# Designing a helical minibinder against SdhE

The binder covers a largely helical face of the FAD assembly factor SdhE from a gammaproteobacterium. Leucine, valine and tyrosine side chains form a nonpolar patch on this face, with charged and polar residues alongside. The binder is a 64-residue miniprotein that lays two helices across it.

Target sequence: MSEPTYSVEKLRWRCRRGMLELDVLFQHYLSEHYPADDSADQQRFCDLLDEQDPVLQRWLLQGVEHPDPDFRPLISRIRSAY

Starting binder: SSDDERRRIRRMLRILVKQVPVVKREIERVRREGDDPEDLEFLKEMLRYFQEAIRAMRRKLAQD

Backbone model:
């Protein structure tokens, strides 16, 4: 069962983490990939935004693999800003 | 190391420079089409934040 995903406008507030490296990656993904990703990946992105910043830093900045392989393509697209 | 930090700064700078025009286009779109003044102010704050970060990173690169 798929929930409706949030619009870009509603997600902007959630993407501002106060750490420049995360803020830049999330803004890049939100502008370049999120509108075109399918609803499952859009929901996974929303789920990522619910995580605490130290956890996000491990997956997005430090190369620790996400435990759910279904998140791997999404993580890769977010990291593609680099 | 100092070389690693400079490479990270250049990479971040490239992304930030690409995002400034994207944010500017979103500001214009929201001004024209939006009905949420808080979203407009958030975007303006984000633009200032990115522009300040660009200036700071350029200063760090120029010091060496």
């Amino acid at each position: 069962m798929s929930e409706p995903t949030y619009s870009v406008e509603k997600l902007r507030w959630r993407c501002r983490r106060g750490m420049l490296e995360l803020d830049v990656l999330f803004q890049h993904y939100l502008s370049e990939h999120y509108p075109a990703d399918d609803s499952a990946d859009q929901q996974r992105f929303c789920d990522l935004l619910d995580e605490q910043d130290p956890v996000l830093q491990r997956w997005l900045l430090q190369g620790v693999e996400h435990p759910d392989p279904d998140f791997r393509p999404l993580i890769s697209r977010i990291r593609s800003a680099y | 190391s100092s070389d690693d930090e400079r490479r990270r700064i250049r990479r971040m700078l490239r992304i930030l420079v690409k995002q400034v025009p994207v944010v500017k286009r979103e500001i214009e779109r929201v001004r024209r089409e939006g009905d949420d003044p808080e979203d407009l102010e958030f975007l303006k704050e984000m633009l200032r934040y990115f522009q300040e970060a660009i200036r700071a990173m350029r200063r760090k690169l120029a010091q060496d």

All structures and outcomes here are computed predictions, with no affinity measurements behind them.

At the start, binder helix 1 lies over the target's Leu20, Glu21, Val24 and Tyr82, while helix 2 runs from the target's Arg12 and Trp13 toward Leu20. Each mutant carries one or more swaps and is compared with the baseline, the best design so far.

## 1. L16E

The binder's Leu16, in helix 1, rests on the target's Leu20 and Val24. The L16E mutant is predicted to be a far weaker binder than the baseline, so Leu16 stays.

The model finds no reliable placement for this mutant. Glutamate probably fits poorly because it must give up water at a nonpolar patch that offers no compensating charge.

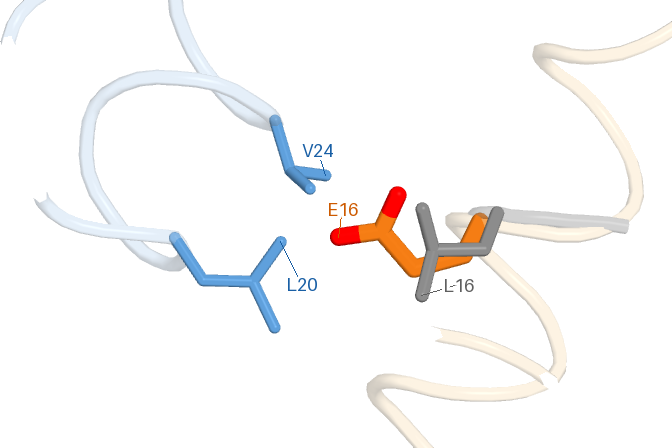
L16E overlaid on the earlier design's pose near target Leu20 and Val24, with the old side chain gray, the new one orange and target residues blue. Only one of the repeated predictions is pictured each time, with dashes for its possible hydrogen bonds; the text follows the consensus of the predictions, so the two can differ.

## 2. R8S

Arg8, early in binder helix 1, forms a salt bridge with the target's Glu21. With R8S, the complex is expected to form about as readily as before, and the baseline stands.

Serine only grazes the target's Tyr82, and the binder's Met12 loses contact with target Leu20. The salt bridge seems to be worth little, as is common when water competes for both charges.

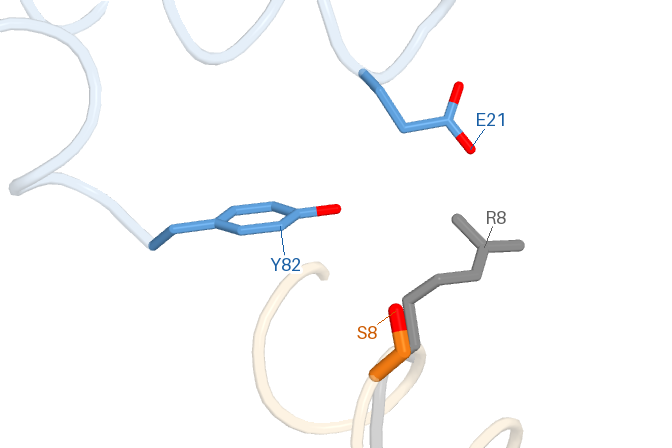
R8S with target Glu21 and Tyr82.

## 3. M12Y

The binder's Met12 sits in helix 1 among the target's Leu20, Glu21, Val24 and Tyr82. The M12Y mutant is modelled as a worse binder than the baseline and is set aside.

Its pose is too uncertain to read contacts from. One plausible explanation is that flexible methionine adapts to this crowded spot, whereas a broad, rigid ring cannot.

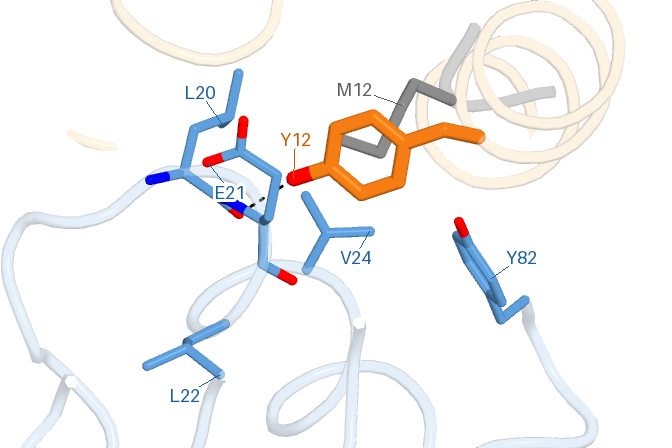
M12Y with target Leu20, Glu21, Leu22, Val24 and Tyr82.

## 4. R8A

This swap replaces the binder's Arg8, partner of target Glu21, with alanine. Predicted binding is essentially unchanged, and Arg8 remains.

Alanine makes no lasting contact with the target. Elsewhere, binder Glu26 no longer sits near the like charge of target Glu9. As with serine, the result suggests that the interface does not depend on this salt bridge.

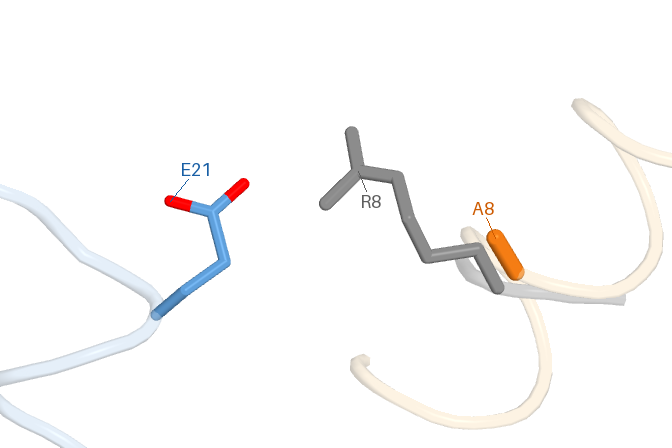
R8A with target Glu21.

## 5. R11K

Arg11 in binder helix 1 leans against the target's Tyr82. If the binder acquires R11K, the complex is predicted to be about as stable as before, so the swap is not kept.

Lysine touches the same ring. Both residues offer a long carbon chain and a positive tip, which probably makes them interchangeable here.

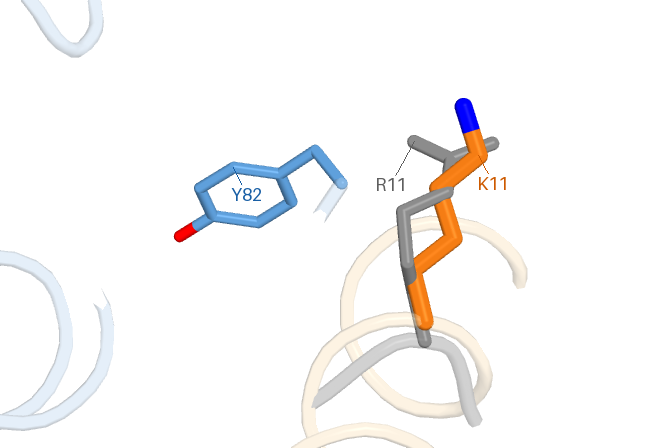
R11K with target Tyr82.

## 6. D39Y

Asp39, near the start of binder helix 2, makes a salt bridge with the target's Arg12. D39Y raises predicted binding, and this mutant becomes the baseline.

Tyrosine hydrogen-bonds to Arg12 and lies against the target's Glu9 and Trp13. Binder Arg29 is no longer close to the like-charged Arg12, although Leu43 loses its contact there and binder Asp36 now approaches Glu9. The gain likely comes from covering more surface while keeping a polar link to the arginine.

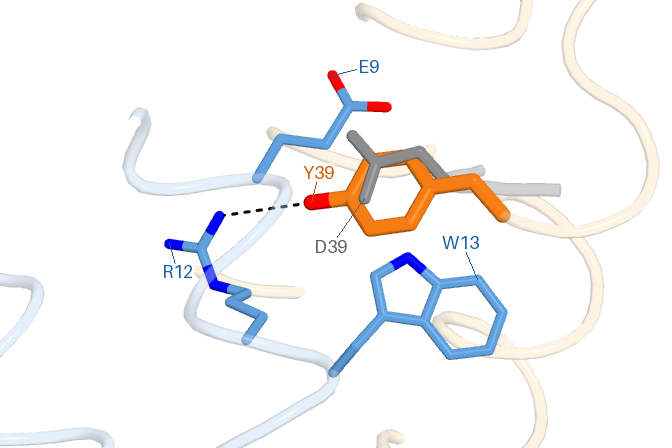
D39Y with target Glu9, Arg12 and Trp13.

## 7. M57Y

Met57, late in binder helix 2, contacts the target's Leu20. The M57Y mutant is predicted to bind more strongly than the baseline, and the swap is carried forward.

Tyrosine keeps the Leu20 contact, and binder Phe50 joins it there. Binder Gln19 also gains target His28, and Tyr39 settles against Arg12. Meanwhile, binder Glu26 loses its salt bridge to Arg12, and Tyr49 lets go of target Asp23. Better enclosure of Leu20 may outweigh these losses, though so many shifts make the cause uncertain.

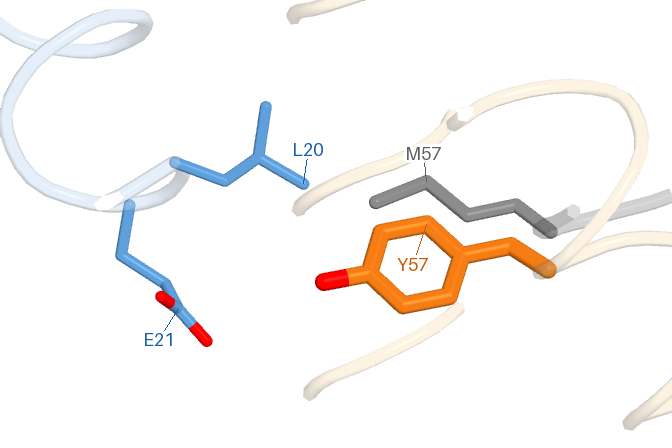
M57Y with target Leu20 and Glu21.

## 8. I15L and Q19M

Both swaps lie in binder helix 1. Ile15 touches the target's Val24, His28, Ala81 and Tyr82, while Gln19 touches Gln27 and His28 and hydrogen-bonds to Ser31. With both swaps, the complex is expected to form more readily, and the pair enters the baseline.

Leu15 trades Tyr82 for the target's Leu25. Met19 gives up the Ser31 bond and reaches Val24. Binder Tyr57 gains a hydrogen bond to Glu21, while a few contacts lapse, including a salt bridge from binder Glu45 to target Arg16. Fuller nonpolar coverage around Val24 is a reasonable explanation, but neither swap can be credited alone.

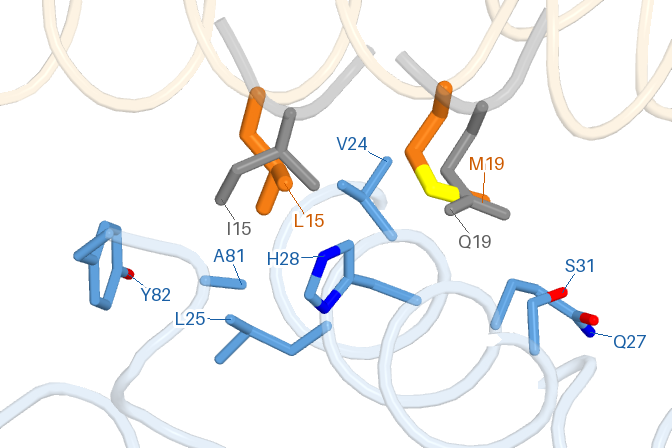
I15L and Q19M with target Val24, Leu25, Gln27, His28, Ser31, Ala81 and Tyr82.

## 9. L16F and Y39I

The binder's Leu16 covers target Leu20 and Val24, and its Tyr39 touches Glu9 and Arg12, hydrogen-bonding to the latter. This double mutant is modelled as a far worse binder than the baseline, and both swaps are dropped.

Phe16 meets the same residues as leucine, but binder Met12 loses Val24. Ile39 retains only Glu9, and its side chain cannot form a hydrogen bond. Crowding at position 16, loss of the Arg12 link, or both could be responsible.

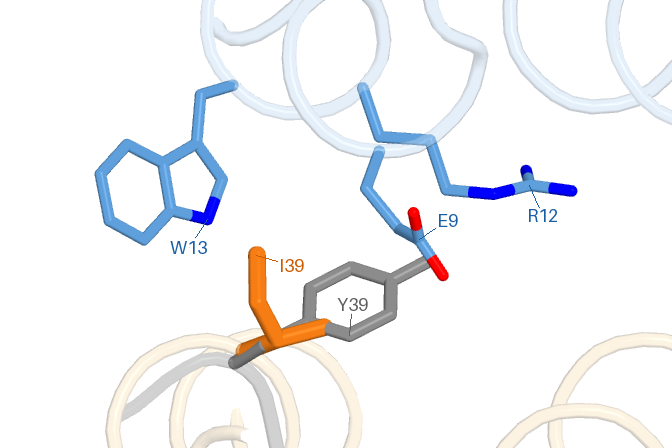
Y39I with target Glu9, Arg12 and Trp13.

## 10. L16Y

Here the binder's Leu16, on target Leu20 and Val24, is the only residue changed. Predicted binding falls steeply, and leucine is retained.

Tyrosine keeps both contacts and even hydrogen-bonds to the Leu20 backbone. Its neighbours in the binder pay: Met12 loses Val24, Tyr49 loses its own bond to that backbone, and Phe50 shifts from Leu20 to Gln27. Taken with the glutamate and phenylalanine mutants, this suggests that the site needs a nonpolar side chain of about leucine's size. A new hydrogen bond need not make up for disturbed packing.

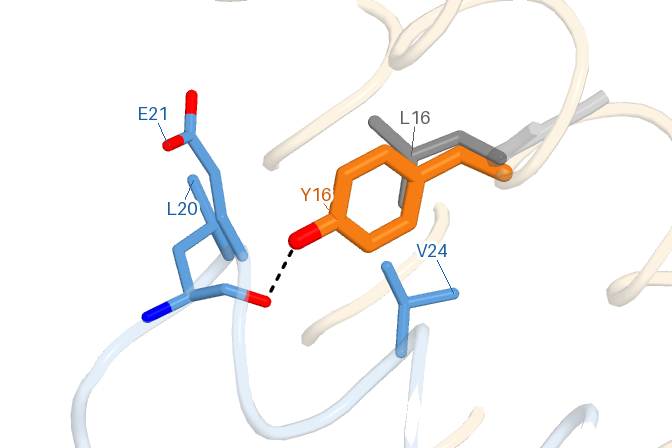
L16Y with target Leu20, Glu21 and Val24.

## 11. R8K

The binder's Arg8 still pairs with target Glu21, and this swap preserves its charge. With R8K, the complex is computed to be about as stable as the baseline, which stays in place.

Lysine finds no steady partner, and binder Tyr57 loses its hydrogen bond to Glu21. Since serine, alanine and lysine all serve about as well as arginine, position 8 appears to contribute little.

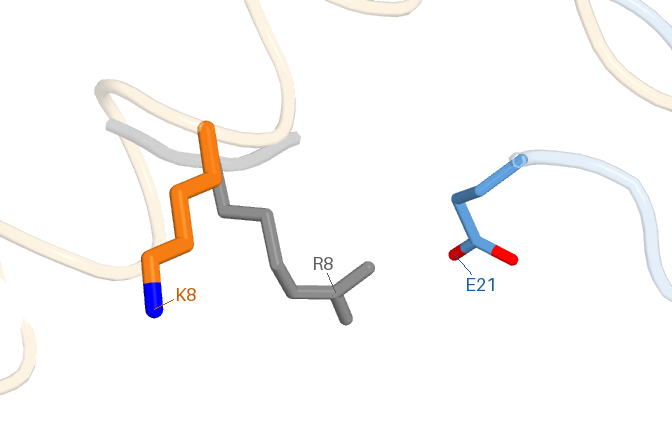
R8K with target Glu21.

## 12. E26Y and E38Q

Glu26 in binder helix 1 now only brushes the target's Arg12, and binder Glu38 has similarly slight contact with Trp13. Together, the swaps lower predicted binding, so neither is kept.

Tyr26 lies against Arg12 and hydrogen-bonds to it, while Gln38 remains marginal. Binder Arg29 loses its salt bridge with target Glu9. That loss, or the removal of negative charge near the target's arginines, may matter, but the two swaps cannot be separated.

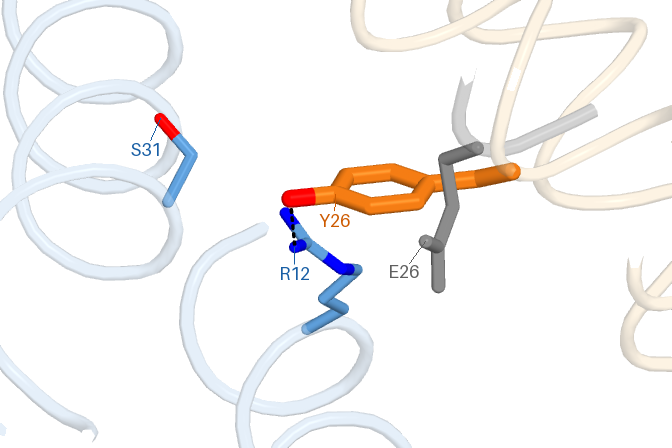
E26Y with target Arg12 and Ser31.

## 13. E45D and A53G

In binder helix 2, Glu45 skims the target's Arg16, and Ala53 rests on Leu20. The mutant with both shorter side chains is predicted to be a stronger binder and becomes the baseline.

Asp45 still only skims Arg16, and Gly53 has little contact with Leu20. The gains appear nearby: binder Tyr49 hydrogen-bonds to the backbone of target Gly18, and Phe50 adds Asp23 and Gln27, although Met12 loses Val24. Glycine usually destabilizes a helix, but less bulk might let these rings settle closer. That is an inference, and neither swap is tested alone.

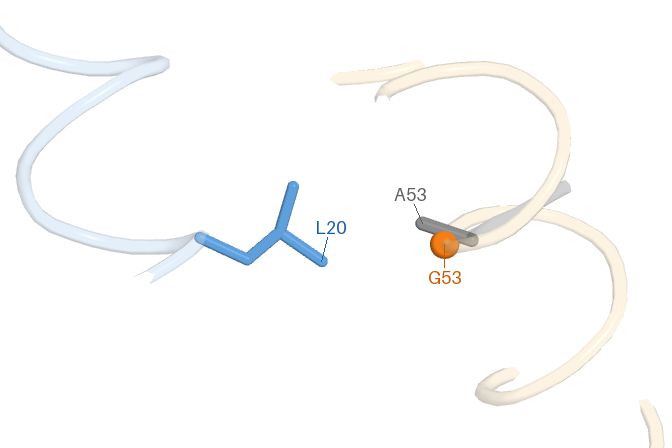
A53G with target Leu20.

## 14. V30A and A56R

Neither Val30 in binder helix 1 nor Ala56 in helix 2 touches the target consistently. With both swaps, the complex is expected to form about as readily as before, and the baseline is unchanged.

Ala30 stays out of contact, Arg56 just reaches target Leu20, and binder Asp35 comes near the like-charged Glu9. Both positions are probably too peripheral to matter much.

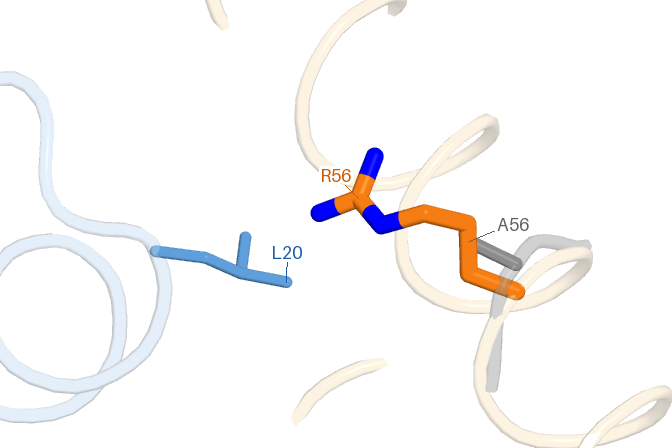
A56R with target Leu20.

## 15. D4A and A56R

A56R is now paired with a swap at Asp4, near the binder's N-terminus. Neither original residue has a steady target contact. This mutant is modelled as about as good a binder as the baseline and is not adopted.

Ala4 finds no partner, and Arg56 again only grazes target Leu20. The matching outcomes suggest that arginine is tolerated at position 56 but adds little.

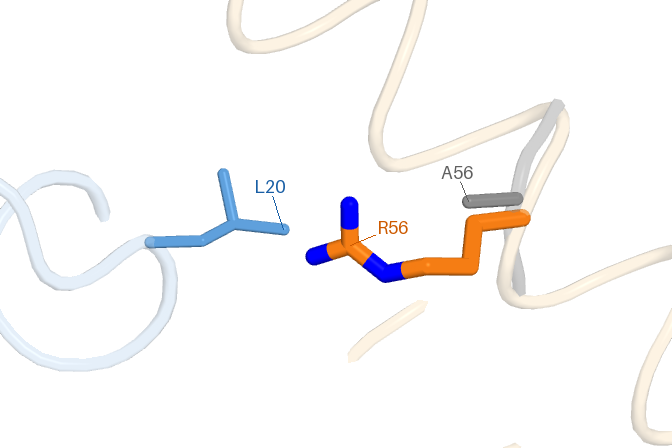
A56R, from the mutant that also carries D4A, with target Leu20.

## 16. M46L

Met46, midway along binder helix 2, lies against the target's Gln27. M46L leaves predicted binding about the same, so methionine stays.

Leucine keeps the Gln27 contact, and binder Tyr49 picks up target Arg16. Either medium-sized nonpolar side chain seems able to fill this space.

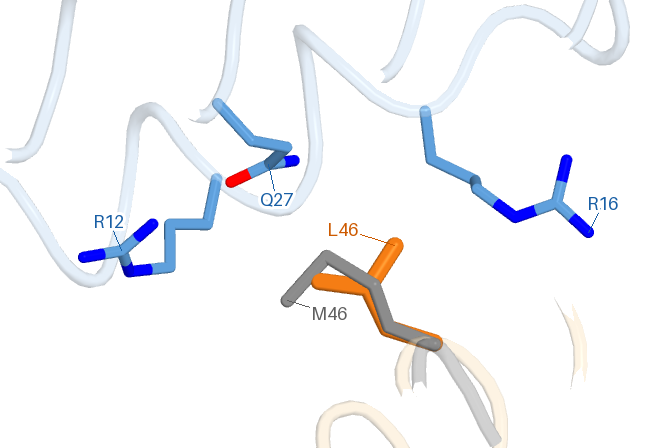
M46L with target Arg12, Arg16 and Gln27.

## What this target wants from a binder

The best design is mutant 13, which carries I15L, Q19M, D39Y, E45D, A53G and M57Y. It is predicted to bind far better than the starting design, and its interface is modelled with confidence.

Final binder: SSDDERRRIRRMLRLLVKMVPVVKREIERVRREGDDPEYLEFLKDMLRYFQEGIRAYRRKLAQD

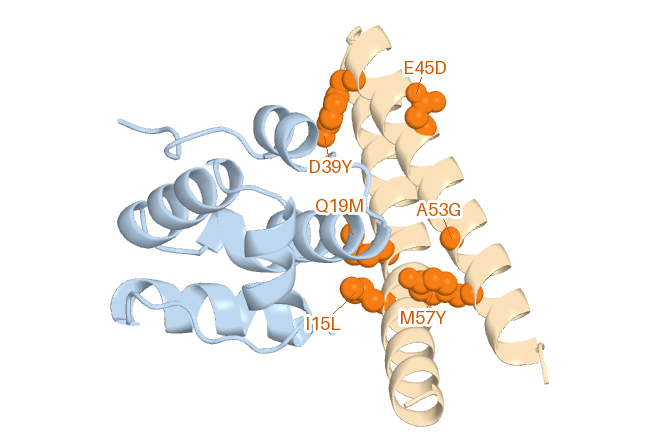
The final complex, with the target pale blue, the binder pale orange and the side chains that differ from the start shown as orange spheres.

The predictions favor close nonpolar packing around the target's Leu20, Val24 and Leu25. Binder helix 1 supplies it through Met12, Leu15, Leu16 and Met19, the second and last of these favored as a pair. Position 16 looks especially demanding and prefers leucine.

On binder helix 2, the models favor aromatic rings. Tyr39 covers the target's Glu9 and Arg12 while hydrogen-bonding to the arginine, and Tyr57 bonds to Glu21. Phe42, Tyr49 and Phe50, though never swapped, span the surface from target Arg12 to Gln27, with Tyr49 bonding to the backbone at Gly18 and Leu20. The short Asp45 and Gly53 are favored together, and position 46 accepts methionine or leucine.

Binder positions 4, 8, 11, 30 and 56 tolerate the swaps tried without a predicted gain. The predictions argue against glutamate or a bulky ring at position 16, tyrosine at position 12, and the combinations L16F with Y39I and E26Y with E38Q. Overall, they favor side chains that fit alongside their neighbours over ones that merely add a salt bridge or hydrogen bond.